Fitting a minibinder to a charged helical surface

A protein surface that mixes charged and greasy side chains poses an awkward chemical problem. A binder has to cover the hydrocarbon while leaving every charge either a partner or access to water. The site here, on the periplasmic divalent cation tolerance protein from Elusimicrobiota, was of this kind: helices carrying lysines, aspartates and aliphatic residues, flanked by proline-containing loops.

The target sequence: MNFLTVFVTVPNLKTANKITDIVLKNKLCACVSVLKNADSYYWWKNKITRSREALLIMKTSRKNFRKLEKQIKDVHPYEVPEIVSFKIDKASKDYLNWIKKYAG

The starting binder, 94 residues long: KLVVTLDADISDESELKPGDVKDIDIKVKLPNGKEVTVSAIVSKYSSGSYKAAIFVLGEPVAAKSIILKKKDAKGATVTVSIPDLDLEVVLTLK

Here is the predicted structure of the unmutated complex.
Amino acid sequence: MNFLTVFVTVPNLKTANKITDIVLKNKLCACVSVLKNADSYYWWKNKITRSREALLIMKTSRKNFRKLEKQIKDVHPYEVPEIVSFKIDKASKDYLNWIKKYAG
Amino acid sequence: KLVVTLDADISDESELKPGDVKDIDIKVKLPNGKEVTVSAIVSKYSSGSYKAAIFVLGEPVAAKSIILKKKDAKGATVTVSIPDLDLEVVLTLK
Repeated sequence: MNFLTVFVTVPNLKTANKITDIVLKNKLCACVSVLKNADSYYWWKNKITRSREALLIMKTSRKNFRKLEKQIKDVHPYEVPEIVSFKIDKASKDYLNWIKKYAG
Repeated sequence: KLVVTLDADISDESELKPGDVKDIDIKVKLPNGKEVTVSAIVSKYSSGSYKAAIFVLGEPVAAKSIILKKKDAKGATVTVSIPDLDLEVVLTLK
């Protein structure tokens, strides 16, 4: 069974909190960590732009990614939001069992 | 059927950037006795549009959204039905 860490960038903490509540209560991920006060620098309309954002780090099973992405995109303020997954290569058995229990 | 009315003031458009939000929350007791928060986030989605996202937070949860052109947004009424909860959310953009 494959497990994922998923990064989601949001424009503010209010958006972060609402997305967190939706994805946890729908059992689409086992946890969400919110990193506040990120300074994001990115290319937009051929210029480097700076925005203050928040980063959500989620843990889930691979089977949930499509539903997770769809629910986040539906409510995300950005037209093209950052929703990026990484395979968890190694973790303790207890940690993976915990993800499976709450997001499996 | 329960109807919840929310008003979002978007008259200060010049102060909103893409991703900025107007956030309105109200606690509502559903017919089954459970309390949920009904929340609206109205954001400047692109230079020519707004996104209105309606959340029901608590147990259960739900979310739905709609995108409105700026030309059509001021004074608009958006209705979102959440039939599993016998709930209708009416959002007025002012």

The binder faced the site with a sheet of beta strands and a loop. Each mutant was made from the best design so far, the incumbent, and compared with it. All structures and binding outcomes here are predictions, with no affinity measurements behind them.

F55D was predicted to weaken binding greatly. In the binder's fourth strand, F55 had rested against target K18, I22 and V75, and the mutant had no reliable docked position. Aspartate might pair with a lysine, but it probably could not replace a ring covering hydrocarbon.

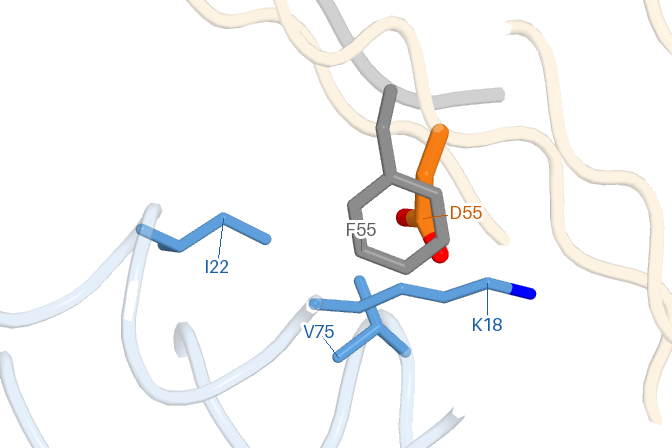
F55D beside target K18, I22 and V75, with the old side chain gray, the new one orange and target residues blue. Dashes in these pictures mark polar contacts in a single prediction; a bond that most other predictions lack is treated as absent in the text.

Swapping in A53E left a much weaker binder in the prediction. A53, on the same strand, had touched target V75, and with glutamate the complex became uncertain. A long, charged side chain likely fitted poorly where a methyl group had met valine.

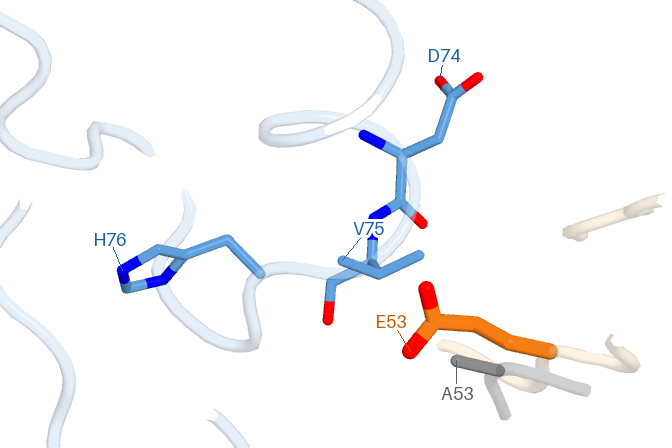
A53E with target D74, V75 and H76.

Introduced together, L57M and S65A improved predicted binding. In the binder's loop, L57 had touched target D21 and I22, while M57 lay mainly against D21. On the fifth strand, A65 rested on target D74, to which the serine had hydrogen-bonded. Binder K51 also shifted its packing from target V75 to D74. The serine's bonds were evidently dispensable, though neither mutation could be credited alone. This mutant became the incumbent.

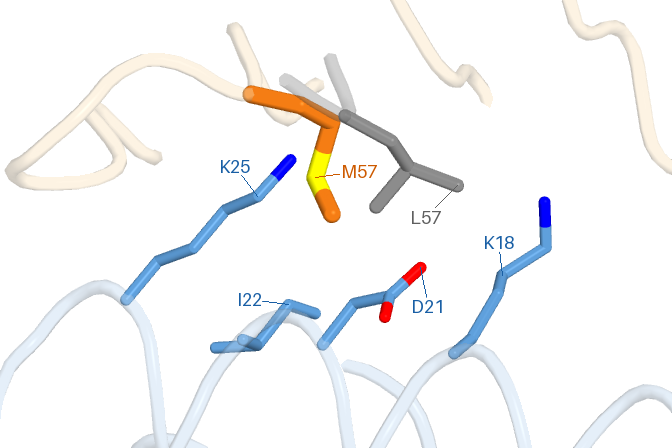
L57M with target K18, D21, I22 and K25.

The variant combining M57H and E59I was computed to be far less able to bind. These loop residues had touched target D21 and grazed target K25, respectively, and no dependable complex emerged without them. Losing a flexible side chain or an acid near a lysine could each have mattered.

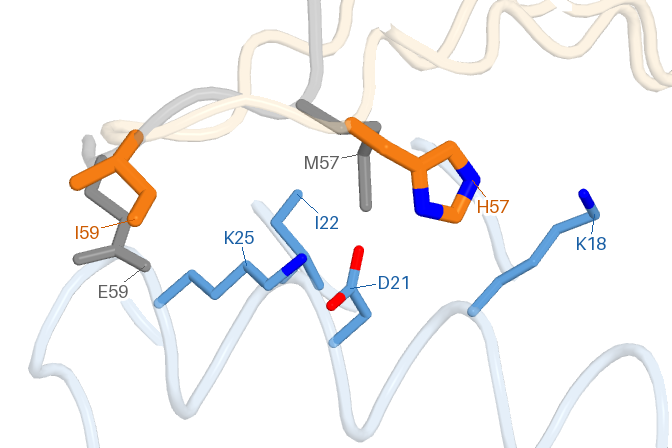
M57H and E59I with target K18, D21, I22 and K25.

D23E sharply weakened modelled binding. On the binder's second strand, D23 had leaned on target K14 and formed salt bridges with K14 and K18. Glutamate kept the charge but gave no convincing placement, suggesting that one extra methylene upset the spacing.

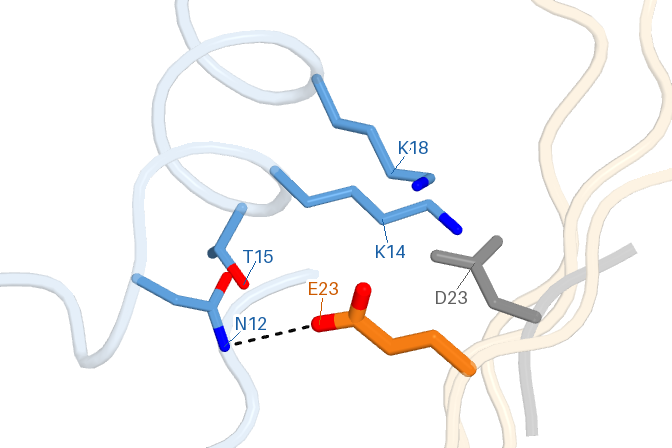
D23E with target N12, K14, T15 and K18.

Swapping in D23E along with V61P was also expected to leave a weaker binder, though less drastically. E23 bridged only to target K18, binder D25 lost its bridge to K18, and M57 left target D21. In the loop, P61 retained the valine's backbone hydrogen bond to target N26 and nestled against D21, I22 and K25, while binder E59 paired with that K25. The proline seemed to offset part of the glutamate's cost, but the incumbent stayed.

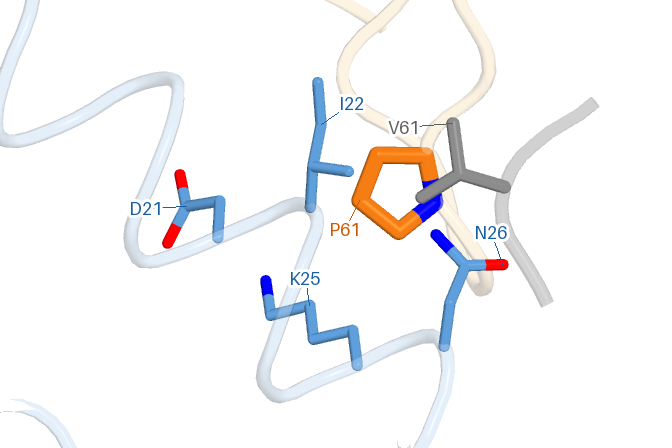
V61P with target D21, I22, K25 and N26.

When introduced into the third strand, Y45R badly impaired predicted binding. The tyrosine had lain against target E79. Arginine looked like a natural partner for that acid, yet the mutant could not be placed with confidence, and the contacts did not explain why.

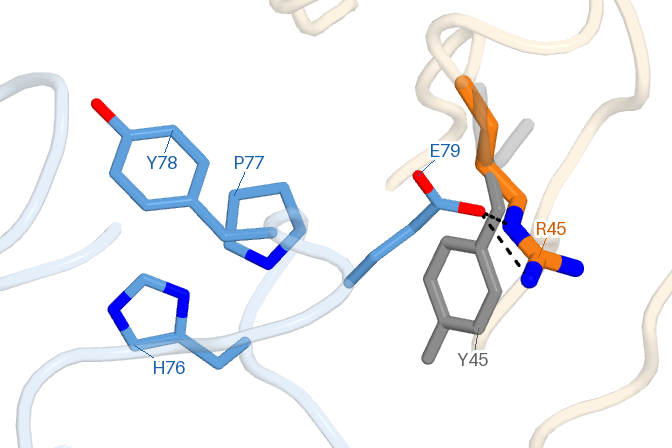
Y45R with target H76, P77, Y78 and E79.

The K51Y variant was predicted to be much less able to bind. From the fourth strand, K51 had hydrogen-bonded to the backbone of target K73, D74 and H76, where a helix ends. An ammonium group suits such a cluster of carbonyl oxygens. Tyrosine, which yielded no trustworthy complex, presumably could not serve them all.

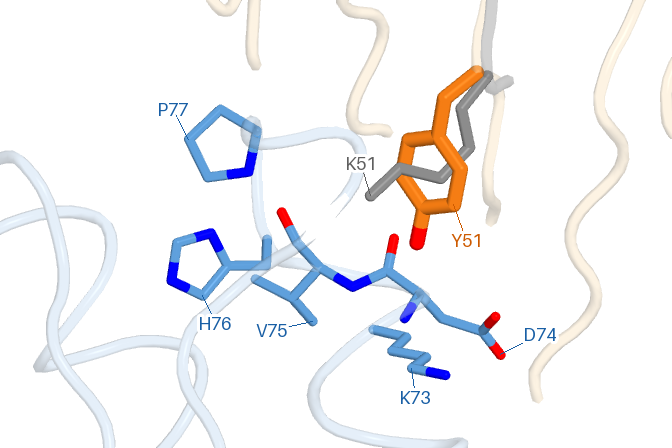
K51Y, laid onto the earlier design's pose, with target K73, D74, V75, H76 and P77.

Y45A weakened computed binding. Alanine still touched target E79, but binder D23 lost its salt bridge to target K14, and K51 its bond to the backbone of target D74. The ring may have helped seat the whole sheet.

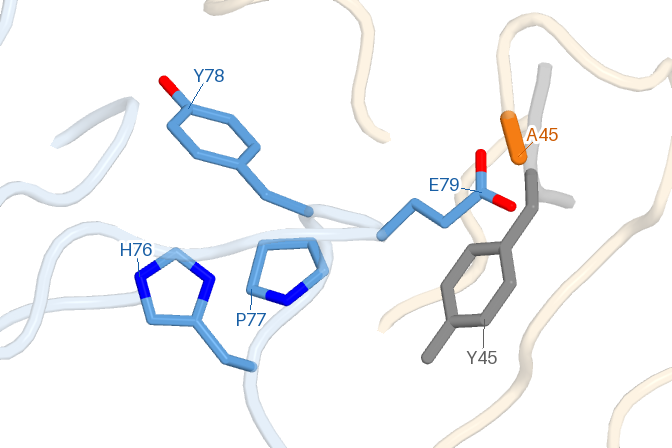
Y45A with target H76, P77, Y78 and E79.

Swapping in G19L left a far weaker binder in the model. This second-strand glycine had only brushed target P77 and Y78, and leucine left the docking unresolved. There may have been too little room, or the backbone may have needed glycine's freedom.

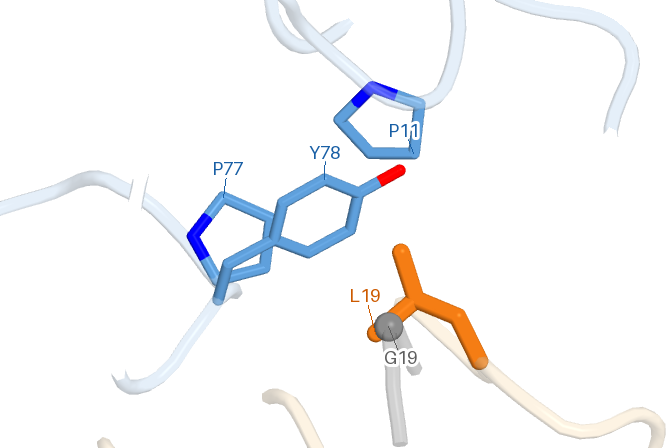
G19L with target P11, P77 and Y78.

When introduced, I41Y severely impaired predicted binding. On the third strand, I41 had sat against target K18 and V75. No secure fit was found for tyrosine, whose longer ring and hydroxyl probably did not suit that space.

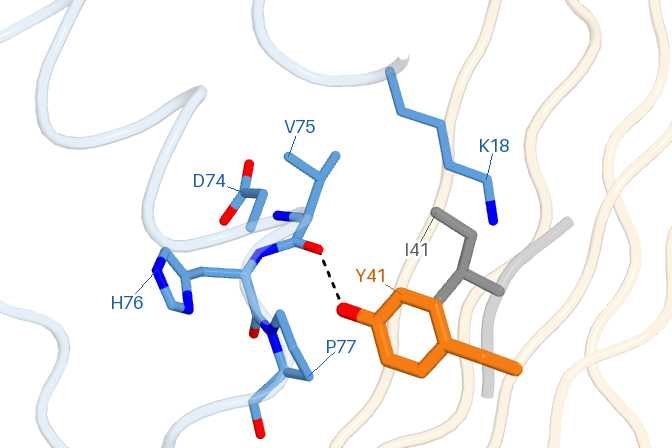
I41Y with target K18, D74, V75, H76 and P77.

The V21W variant was expected to be better able to bind. From the binder's second strand, valine had reached only target P77, whereas tryptophan spread across P11, P77 and Y78. A broad aromatic face suits proline and tyrosine rings, which likely outweighed M57 losing touch with target D21. This became the incumbent.

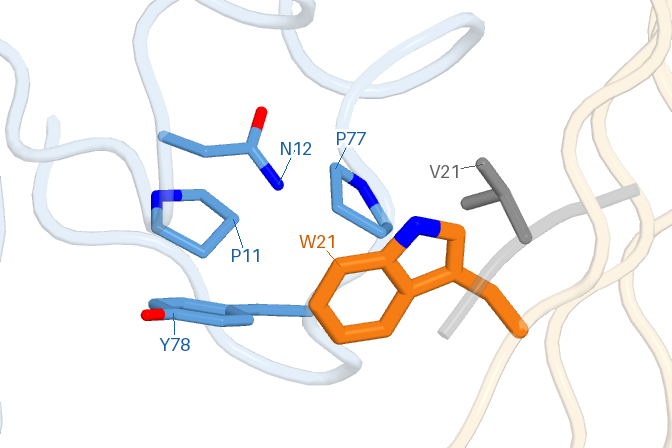
V21W with target P11, N12, P77 and Y78.

I26K strengthened predicted binding, although neither residue at this second-strand position made lasting contact with the target. Elsewhere, binder M57 regained target D21, and the backbones of binder G58 and A63 hydrogen-bonded to target D21 and Q71, respectively. Binder M57 and V61 left target I22, and E59 left target K25. The effect seemed indirect, and the contacts did not reveal its cause. The mutant took over as incumbent.

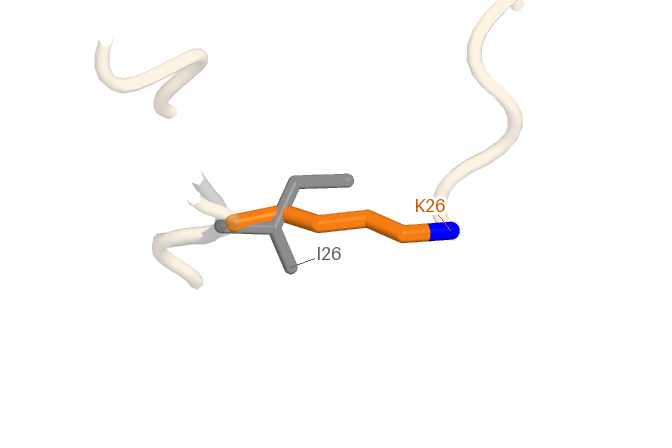
I26K, with no target residue close enough to be drawn.

Swapping in P60D was predicted to leave a much weaker binder. The loop proline had rested on target K25, but aspartate made no steady contact despite its complementary charge. Binder G58 gained a backbone bond to K25, while A63 lost its bond to target Q71. Proline's rigidity may have held the loop in shape.

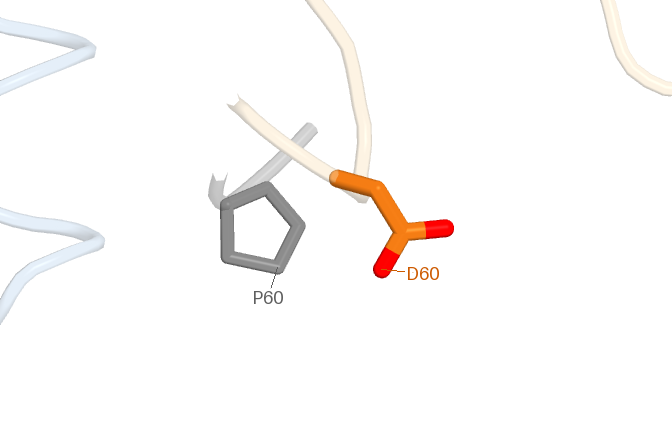
P60D, with the old binder laid onto the new pose and no target residue close enough to be drawn.

When introduced, W21M impaired modelled binding. Like the original valine, methionine reached only target P77, and binder I41 lost its own contact with that proline. This supported the idea that tryptophan's breadth mattered more than greasiness alone.

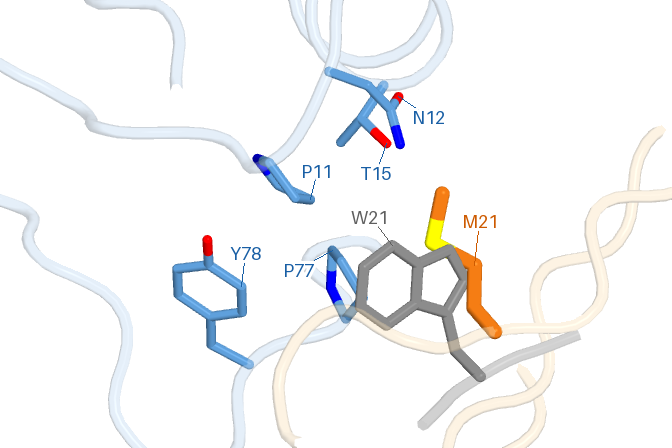
W21M with target P11, N12, T15, P77 and Y78.

The Y45G variant was computed to be far less able to bind. With the side chain that touched target E79 gone, no credible complex remained. Glycine can also loosen a strand, which might explain a heavier cost than alanine's.

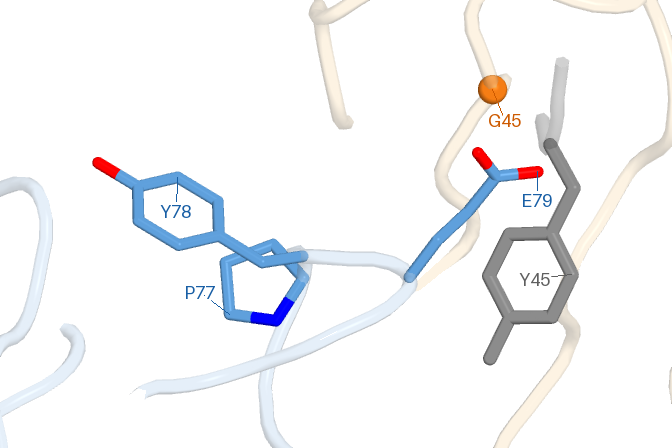
Y45G with target P77, Y78 and E79.

D23Q greatly weakened predicted binding. Glutamine could not reproduce the aspartate's salt bridges to target K14 and K18, and the binder's placement became doubtful. Taken with D23E, this suggested that the position needed a short side chain, probably an acidic one.

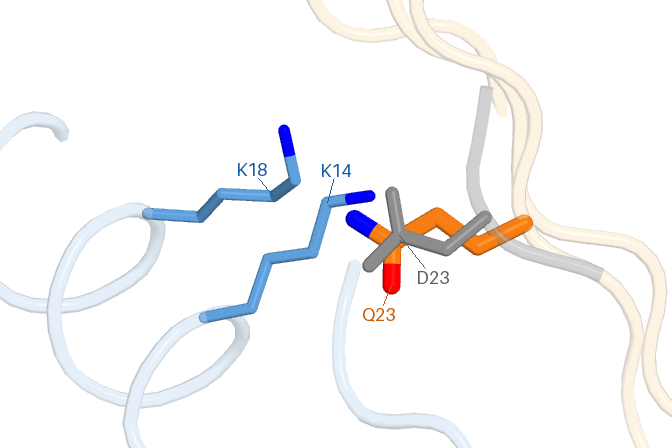
D23Q with target K14 and K18.

The best design overall was the I26K mutant, which also carried V21W, L57M and S65A. Its modelled interface was confident, and it was predicted to bind far better than the start.

Its sequence: KLVVTLDADISDESELKPGDWKDIDKKVKLPNGKEVTVSAIVSKYSSGSYKAAIFVMGEPVAAKAIILKKKDAKGATVTVSIPDLDLEVVLTLK

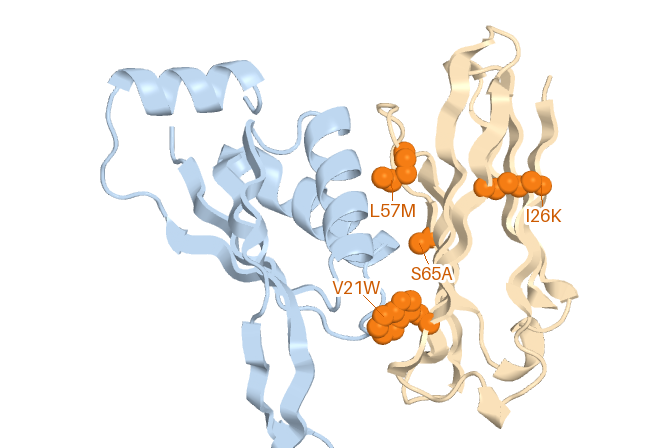
The whole final complex, with the target pale blue, the binder pale orange and side chains that differ from the start as orange spheres.

For this target, the predictions favored a broad aromatic at binder position 21 over target P11, P77 and Y78, and phenylalanine at 55 over target K18, I22 and V75. They favored aspartate at 23, which joined binder D25 in pairing with target K14 and K18, and lysine at 51 for the backbone of target K73, D74 and H76. Tyrosine at 45, beside target E79, and proline at 60, against target K25, outperformed their replacements. Methionine at 57 and alanine at 65 were favored as a pair, and lysine at 26 apparently helped from outside the interface.

The predictions argued against extra bulk at binder positions 19, 41 and 53, against acids at the nonpolar contacts made by 53 and 55, and against lengthening 23 or shrinking 45. Placing an opposite charge near a target residue was not enough at 45 or 60, where the original ring was preferred.